Side-chain substitutions in a nanobody directed at SSL2

The target is Protein STRICTOSIDINE SYNTHASE-LIKE 2 (SSL2) from Arabidopsis thaliana.

Target sequence: EGPKHGGESMLTVQIPDFRLIPTTGALGPESFVFDFFGDGPYTGLSDGRIVKWLANESRWIDFAVTTSAREGCEGPHEHQRTEHVCGRPLGLAFDKSTGDLYIADAYMGLLKVGPTGGVATQVLPRELNEALRFTNSLDINPRTGVVYFTDSSSVYQRRNYIGAMMSGDKTGRLMKYDNTKQVTTLLSNLAFVNGVALSQNGDYLLVVETAMCRILRYWLNETSVKSQSHDNYEIFAEGLPGFPDNIKRSPRGGFWVGLNTKHSKLTKFAMSNAWLGRAALGLPVDWMKVHSVWARYNGNGMAVRLSEDSGVILEVFEGKNENKWISISEVEEKDGTLWVGSVNTPFAGMYKI

Starting nanobody, numbered sequentially rather than by an antibody scheme: EVQLVESGGGLVQPGGSLRLSCAASGFTFDDYAMNWVRQAPGKGLEWVSGISGSGSDTKYPDSVKGRFTISRDNAKNTLYLQMNSLRPEDTAVYYCAKDSYSDFYWGYLDYRGQGTLVTVSS

In silico complex, binder last:
């Protein structure tokens, strides 16, 4: 049964023929952002680089790195084994007034780099930044400059993400960093918190809980001093057909959500019973490899656009194995073009609507 | 077709003033935020100011705040930038830029003009 639109009752399913744009030298263009001047997109890669697309030259250029220690990071090897040394930029957002690029790096924390690129530097004080074990996503309120960001788990780093998915871990946090240079936790006890997106008017955040296959709406009260509690939230969308990753606002209204893999009855049952996941993690099995093989043969990359009013699915975009999409981490829509990312492909997708 | 034509640039002494104008056509002017951006010789683009479609909200980076004033006349489809207390580092080509949205906070620049040169030197 299809999702409900405000004036519509039919689901649109598309199987687009994406133009594939190789990310030479690395994998995983996972997220995209354009700068204030409309140039880009910029994307983070498996070797710790952030690259910028030059549309007039049809090529990527190096823009930034998330660590200065670059020995052994670039070139052919298993990049997943070196991410913790080289960095893994996952989330990107520009501060419009300064031109600075803010970066959620899975291992290096919350970083920024100036408009000319280079080596990114820590935004938070050292102790606070080092407490971030799996920095995943961010968004910035362009009016106030407040940075909202997620730490997917305080227990499991990205290289052990299957533990965050299977163990019943609920150590994920949604936080903000503002011009008082303070970090405030807005929500805690989240299950593999992932993407975050600010609403058009800045009055709420949508926050992805990957392990629960749902999206929460957290209401912002930027003038309220009533509570330091962060229980001001509701379920925005649930029962998604796959494990949601990043979430981005669409200029046509609503929000795009990348879905890493479709889930099966077995995975749904396991995720609903954390003790089964913990028991499975105790077996002498490389669950990371099992999942990666399974996803490559059974996963169809999928993305959905959700209504901002109701959270119902308005559009479904599916990738097929013929197009080599095994997961979709993000859809960034700009000027009638969809830029499509994945955590593990050697290319980005581009589709003109 | 969207067209943005800047004028009012020129040579001025440090401490002087200039008023830039931008004539807009090809779109419903008051539906969109407008911006000024500049590019110094050999440098990248720098955002200078933004104004909402209605003209009710304006914003400036610290480098020009208090010296520059953005305004618009929606009846004449014209954007202005009043630049006072000019410094040599303000030397740049100034571009009028249309935002993709009515609020300059949430959009990006989808069109810009050919620019007008401002030179501040003794």
């Amino acid at each position: 049964e299809g999702p409900k639109h405000g004036g519509e009752s039919m689901l649109t399913v598309q199987i687009p023929d994406f133009r594939l744009i190789p990310t030479t030298g690395a994998l995983g263009p996972e997220s995209f952002v354009f700068d204030f001047f409309g140039d880009g997109p910029y994307t983070g890669l498996s070797d710790g680089r952030i690259v910028k697309w030059l549309a007039n030259e049809s090529r990527w250029i190096d823009f930034a790195v998330t660590t200065s220690a670059r020995e052994g990071c670039e070139g052919p090897h298993e990049h997943q084994r070196t991410e913790h040394v080289c960095g893994r930029p996952l989330g990107l957002a520009f501060d419009k007034s300064t031109g600075d690029l803010y970066i959620a790096d899975a291992y290096m924390g919350l970083l920024k780099v100036g408009p000319t690129g280079g080596v990114a530097t820590q935004v938070l004080p050292r102790e606070l930044n080092e407490a971030l074990r799996f920095t995943n996503s961010l968004d910035i309120n362009p009016r106030t400059g407040v940075v909202y960001f997620t730490d997917s788990s305080s227990v499991y780093q990205r290289r052990n993400y299957i533990g965050a998915m299977m163990s019943g871990d609920k150590t994920g946090r949604l936080m903000k960093y503002d011009n008082t240079k303070q970090v405030t936790t807005l929500l805690s006890n989240l299950a593999f918190v992932n993407g975050v997106a600010l609403s058009q008017n800045g009055d709420y955040l949508l926050v992805v809980e990957t392990a629960m296959c749902r999206i929460l709406r957290y209401w912002l009260n930027e003038t309220s001093v009533k509570s330091q509690s962060h229980d001001n939230y509701e379920i925005f969308a649930e029962g998604l057909p796959g494990f949601p990753d990043n979430i981005k606002r669409s200029p046509r209204g609503g929000f795009w959500v990348g879905l890493n893999t479709k889930h099966s009855k077995l995975t749904k049952f396991a995720m609903s019973n954390a003790w089964l996941g913990r028991a499975a993690l105790g077996l002498p099995v490389d669950w990371m490899k099992v999942h990666s093989v399974w996803a490559r043969y059974n996963g169809n990359g999928m993305a959905v656009r959700l209504s901002e009013d109701s959270g119902v699915i308005l559009e479904v975009f599916e990738g097929k194995n013929e197009n080599k999409w095994i997961s979709i981490s993000e859809v960034e829509e700009k000027d009638g073009t969809l830029w499509v990312g994945s955590v593990n492909t050697p290319f980005a997708g581009m589709y003109k609507i | 077709e969207v067209q943005l034509v800047e004028s009012g640039g020129g040579l001025v002494q440090p401490g002087g003033s200039l008023r830039l104008s931008c004539a807009a056509s090809g779109f419903t002017f008051d539906d969109y935020a407008m911006n000024w951006v500049r590019q110094a010789p050999g440098k990248g683009l720098e955002w200078v100011s933004g104004i909402s479609g209605s003209g009710s909200d304006t914003k400036y980076p610290d480098s020009v705040k208090g010296r520059f004033t953005i305004s618009r006349d929606n009846a004449k489809n014209t954007l202005y930038l009043q630049m006072n207390s000019l410094r040599p580092e303000d030397t740049a080509v100034y571009y009028c830029a249309k935002d993709s949205y009515s609020d300059f906070y949430w959009g990006y620049l989808d069109y810009r003009g050919q620019g007008t040169l401002v030179t501040v030197s003794s």

Every structure and outcome described here comes from computation, not from measurement.

In the variant carrying the nanobody substitutions Gly50→Glu, Lys59→Ser and Phe104→Ser, predicted binding is stronger than in the starting design. The starting nanobody cannot be placed reliably on SSL2, whereas this one settles on a site made largely of loops. Glu50 in CDR2 forms a salt bridge with target Lys96, Ser104 in CDR3 rests against target Gln200, and Ser59 makes no lasting contact. Adding an acid and removing a lysine plausibly suits the positive charge at this site, although the separate contributions are unknown. This variant becomes the current lead.

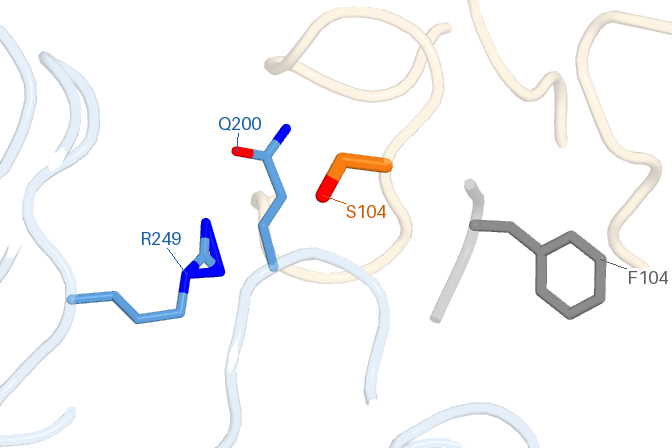
Phe104→Ser near target Gln200 and Arg249, with the old binder laid onto the new pose, the old side chain gray, the new one orange and target residues blue. These views use one predicted model apiece and draw its polar contacts as dashes; the text counts only contacts that most of the models share.

The predicted outcome of Leu109→Met is a gain in binding. At this CDR3 position, leucine makes a backbone-to-backbone hydrogen bond with target Phe36 and lies against target Phe37. Methionine keeps both interactions and also fits against target Phe36 and Lys96, while binder Tyr108 gains contact with target Phe37. The longer, unbranched side chain probably follows this aromatic surface more closely. Met109 is carried forward.

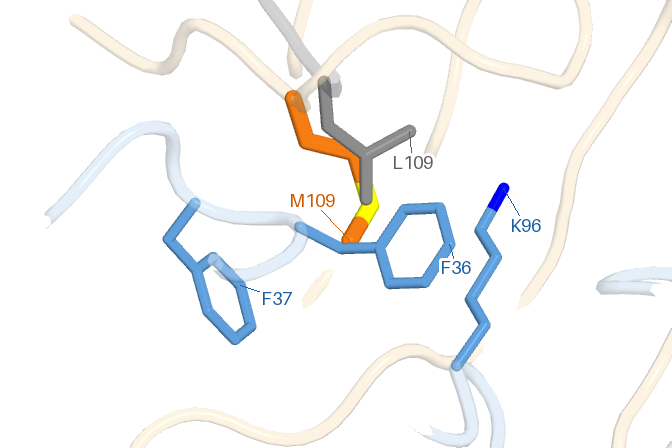
Leu109→Met beside target Phe36, Phe37 and Lys96.

Placed together in the current lead, Asn35→Gln, Tyr108→Lys and Met109→Leu shift predicted binding sharply for the worse, and no reliable pose remains. In the lead, Asn35 of CDR1 hydrogen bonds to target Lys96. Binder Tyr108 nestles among target Phe36, Phe37, Gly38, Lys334 and Asp335, hydrogen bonding to the last. Since Leu109 supported a defined pose earlier, the likelier causes are the lost aromatic ring, the lengthened amide at 35, or both. The lead is unchanged.

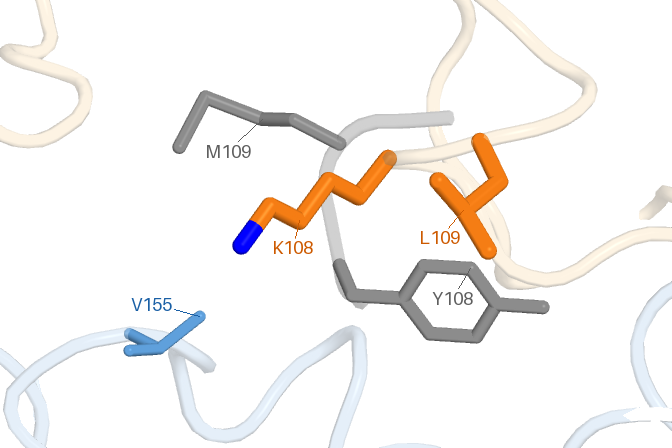
Tyr108→Lys and Met109→Leu with target Val155, the old binder superimposed on the new pose.

In the Ser56→Gly, Ser59→Thr and Tyr111→Val variant, the modelled association is stronger than in the current lead. Thr59 reaches target Arg143, which serine did not, and binder Tyr105 gains contact with target Asn201. Position 56 in CDR2 remains unengaged, and position 111 in CDR3 only grazes target Phe37 with either residue. Threonine's extra methyl group is a plausible source of the gain, but it is not tested alone. All three substitutions are kept.

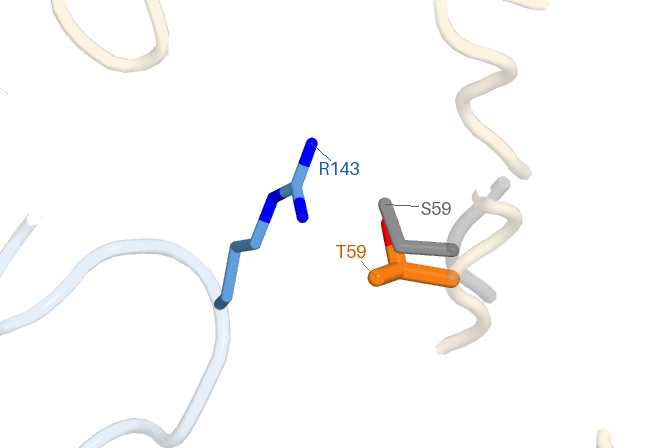
Ser59→Thr beside target Arg143.

The computed result of Tyr101→Gln with Tyr108→Trp is a loss of binding. Gln101 in CDR3 still touches target Pro251. Trp108 covers much of the surface that tyrosine did, but gives up target Phe37 and the hydrogen bond to target Asp335. Binder Met109 also loses target Lys96, while binder Tyr105 and Trp106 pick up target Asn141 and Asp139, respectively. A larger ring may be a poor exchange for a well-placed hydroxyl, though the change at 101 could share responsibility. Neither is retained.

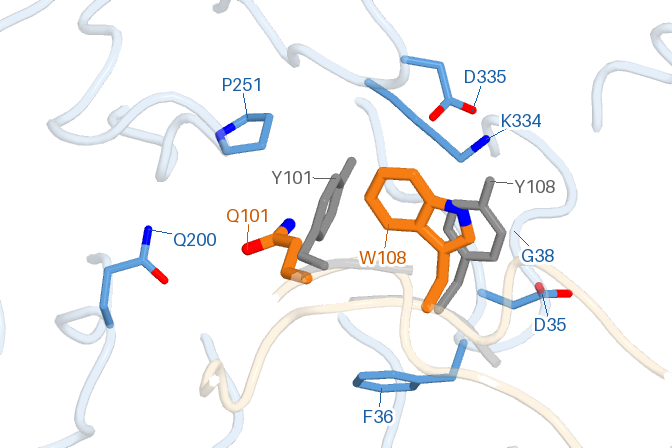
Tyr108→Trp and Tyr101→Gln among target residues including Phe36, Pro251, Lys334 and Asp335.

Introducing Ser102→Asp and Asp103→Ser shifts predicted binding unfavorably. The pair moves a negative charge one step along CDR3, and neither position holds a target contact before or after. Elsewhere, binder Asp57 gains a salt bridge with target Arg143, and binder Tyr108 meets target Phe34. However, Tyr108 loses target Phe37 and its hydrogen bond to target Asp335, and binder Tyr105 leaves target Asn201. The effect seems indirect, perhaps through the way the loop sits. The lead stands.

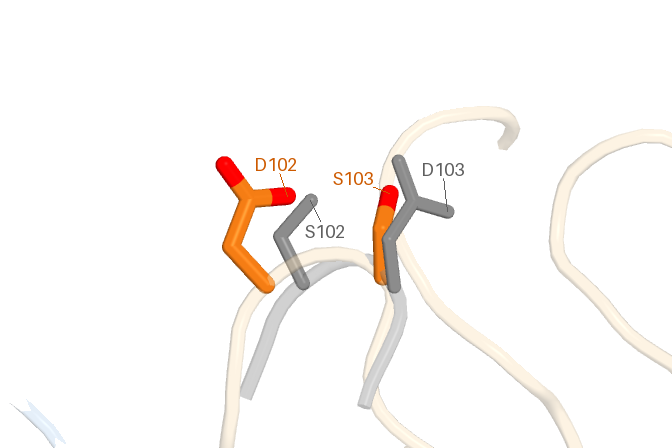
Asp103→Ser and Ser102→Asp, with no target residue near enough to draw.

In the Asp99→Glu and Ser104→Thr variant, binding is predicted to be about as strong as in the current lead. Glu99 in CDR3 forms a salt bridge with target Lys96 that the shorter aspartate lacked. Where Ser104 had come to merely brush target Gln200, threonine presses against it and hydrogen bonds to its backbone. Binder Tyr105 adds hydrogen bonds to target Asn141 and Gly202. These gains may be offset by lost packing of binder Tyr108 against target Phe37 and Asp335, and of binder Met109 against target Lys96. The variant is set aside.

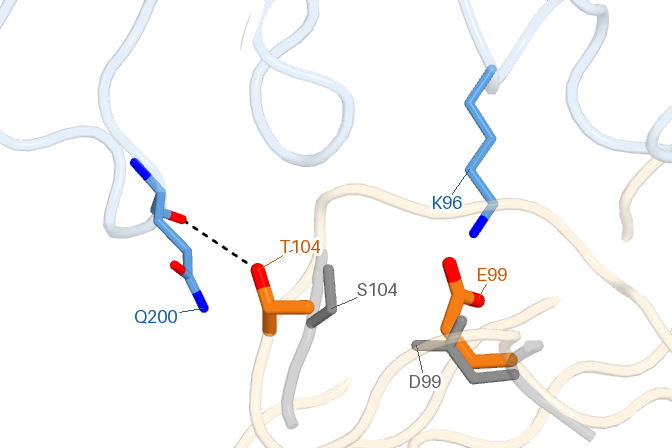
Ser104→Thr and Asp99→Glu with target Lys96 and Gln200.

The expected outcome of Asp99→Glu with Asp103→Gly is no real change in binding. Neither aspartate has a steady target partner, and their replacements only skim the surface, Glu99 at target Lys96 and Gly103 at target Gln200. Binder Asp57 pairs with target Arg143 and binder Trp106 meets target Asn141, but binder Tyr105 and Met109 lose target Asn201 and Lys96, respectively. The exchange appears roughly even, and the lead stays.

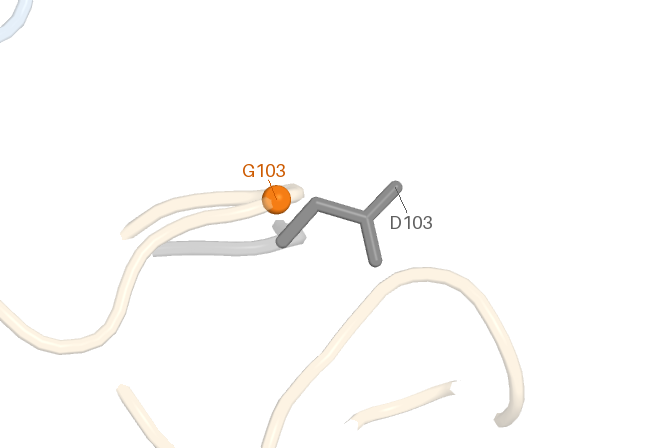
Asp103→Gly, with no target residue within drawing range.

Together, Glu50→Tyr, Tyr105→Gln, Trp106→Glu and Met109→Val produce a large unfavorable shift in predicted binding, leaving the pose uncertain. In the current lead, Trp106 of CDR3 spans target Ile140, Pro142, Leu198, Gln200 and Arg249 and hydrogen bonds to the Gln200 backbone. Glutamate is unlikely to replace an indole on this partly nonpolar surface. Yet the variant also removes the acid paired with target Lys96, the ring against target Arg143 and the methionine beside the target phenylalanines, so no single substitution can be blamed. All are discarded.

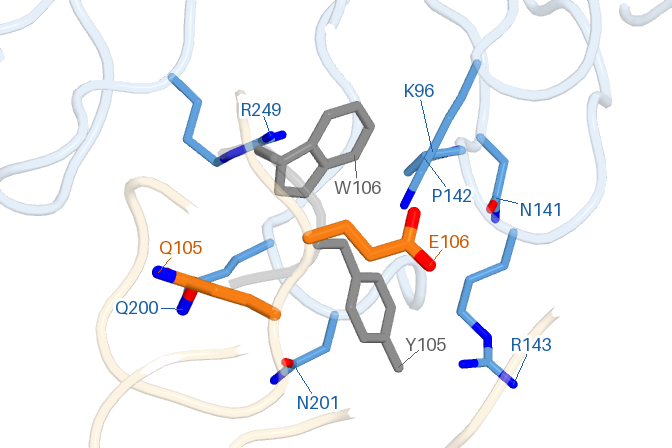
Trp106→Glu and Tyr105→Gln with target residues including Pro142, Arg143, Gln200 and Arg249.

In the variant combining Asp30→Ser, Asp31→Ser, Asp99→Glu and Ser104→Thr, computed binding is stronger than in the current lead. Thr104 hydrogen bonds to target Gln200 and binder Tyr101 gains a hydrogen bond to the backbone of target Asp335, while binder Tyr105 loses target Asn201. Positions 30, 31 and 99 have no persistent contact before or after. Because the substitutions at 99 and 104 were neutral as a pair, the CDR1 serines appear to make the difference in this background. Direct contacts do not explain why, though reduced negative charge is one possibility. All four enter the lead.

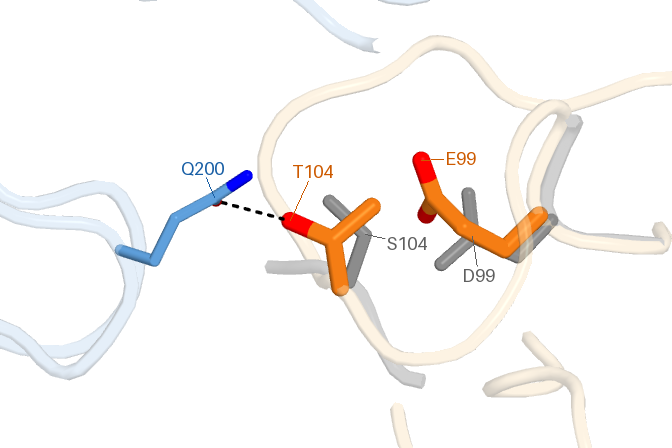
Ser104→Thr and Asp99→Glu with target Gln200.

The predicted outcome of Ser30→Asp, Ser31→Asp and Met109→Phe is a large loss of binding, with no dependable placement on SSL2. Earlier leads held a defined pose with both aspartates, so suspicion falls mainly on Phe109. Its rigid ring may not fit where methionine bends against target Phe36, Phe37 and Lys96. The lead is retained.

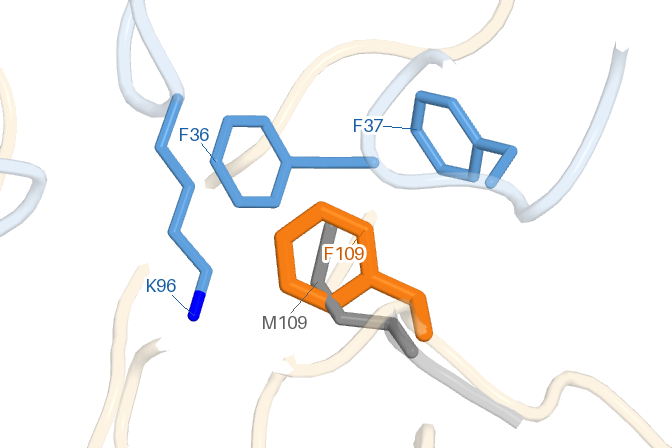
Met109→Phe beside target Phe36, Phe37 and Lys96.

When placed in CDR1 of the current lead, Ser31→Asp, Tyr32→His and Ala33→Trp shift modelled binding slightly for the worse. None of the old residues engages SSL2 steadily, and of the new ones only Trp33 does, lying against target Arg143. Binder Glu50 also packs against that arginine, and binder Glu99 forms salt bridges with it and target Lys96. Meanwhile binder Thr59 loses the arginine, and binder Tyr101 loses its hydrogen bonding to target Asp335. These losses, or the restored acid at 31, may outweigh the new ion pairs. The variant is dropped.

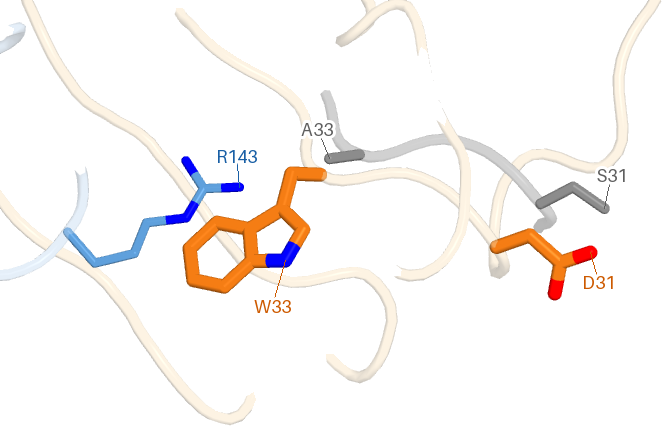
Ala33→Trp and Ser31→Asp with target Arg143.

In the Tyr105→Phe variant, predicted binding is about as strong as in the current lead. Phenylalanine keeps the contacts with target Pro142 and Arg143 and adds target Asn201, while binder Trp106 gains a hydrogen bond to the backbone of target Ser199. The hydroxyl at 105 therefore seems dispensable. The lead keeps tyrosine.

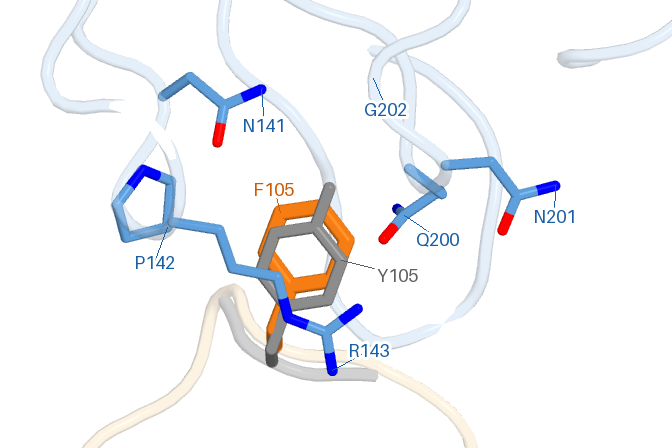
Tyr105→Phe among target residues including Pro142, Arg143 and Asn201.

The computed outcome of Thr59→Tyr is no real change in binding. Tyrosine lies against target Arg143, as threonine did, and adds a hydrogen bond to it. Binder Pro61 meets target Ser97, and binder Trp106 bonds to the backbone of target Ser199. Against this, binder Met109 loses target Lys96 and binder Asp103 approaches the like charge of target Glu1, which may cancel the benefit. Thr59 stays.

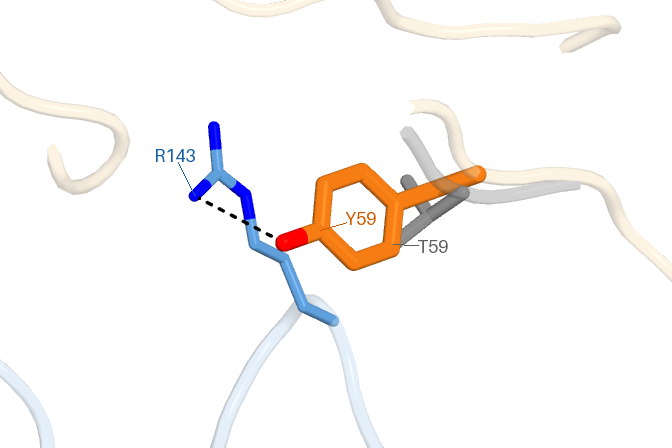
Thr59→Tyr beside target Arg143.

Tyr108→Asp, placed alone in the current lead, shifts predicted binding very unfavorably, and the complex no longer has a well-defined pose. The substitution removes the ring that lies across target Phe36, Phe37, Gly38 and Lys334, and would put a carboxylate near target Asp335, the tyrosine's hydrogen-bond partner. Lost packing and charge repulsion probably both contribute. Tyr108 is kept.

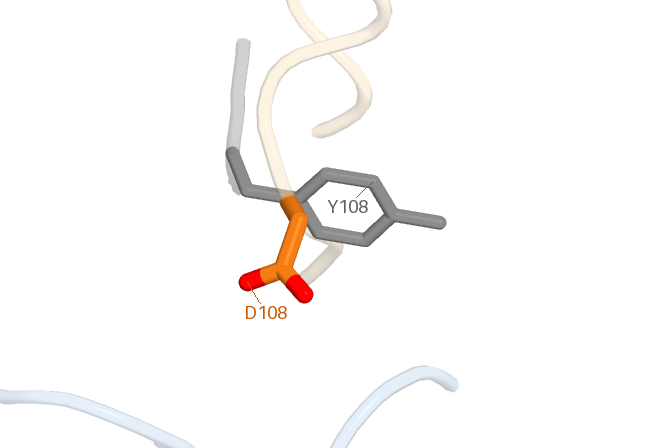
Tyr108→Asp, with the old binder overlaid on the new pose and no target residue close enough to show.

The best design overall carries Asp30→Ser, Asp31→Ser, Gly50→Glu, Ser56→Gly, Lys59→Thr, Asp99→Glu, Phe104→Thr, Leu109→Met and Tyr111→Val. Its predicted binding is far better than that of the starting nanobody, and its interface is modelled with confidence.

Final sequence: EVQLVESGGGLVQPGGSLRLSCAASGFTFSSYAMNWVRQAPGKGLEWVSEISGSGGDTTYPDSVKGRFTISRDNAKNTLYLQMNSLRPEDTAVYYCAKESYSDTYWGYMDVRGQGTLVTVSS

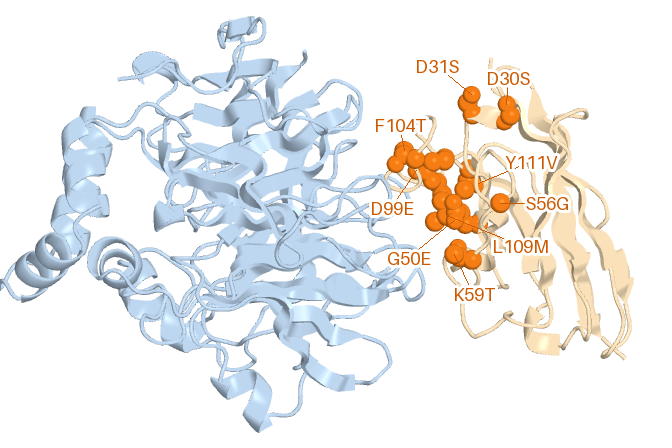
The final complex, with SSL2 pale blue, the nanobody pale orange and side chains that differ from the start as orange spheres.

Against SSL2, the predictions favor an interface carried by CDR3. Binder position 108 is best served by tyrosine, with its ring against target Phe36 and Phe37 and a hydrogen bond to target Asp335. Position 109 favors flexible methionine over leucine, and framework Val37 and Leu45 of the binder also cover target Phe37. The best design keeps Trp106 on the patch around target Ile140 and Leu198, Tyr101 at target Pro251 and Asp335, and a small hydroxyl residue at 104 beside target Gln200. Either tyrosine or phenylalanine serves at 105.

Around target Lys96 and Arg143, the predictions favor polar and acidic partners. In the final model, binder Asn35 hydrogen bonds to the lysine and binder Trp47 rests against it, while binder Glu50, earlier paired with that lysine, joins binder Asp57 in salt bridges to the arginine. Threonine or tyrosine at 59 suits the same arginine, and serines are favored over the aspartate pair at 30 and 31.

The models argue against a charged residue at binder position 108 and, less certainly because other substitutions came with them, against phenylalanine at 109 or an acid at 106. They also disfavor moving the acid from 103 to 102. Extra salt bridges and hydrogen bonds bring no predicted gain in variants that give up existing contacts of binder Tyr101, Tyr108 or Met109.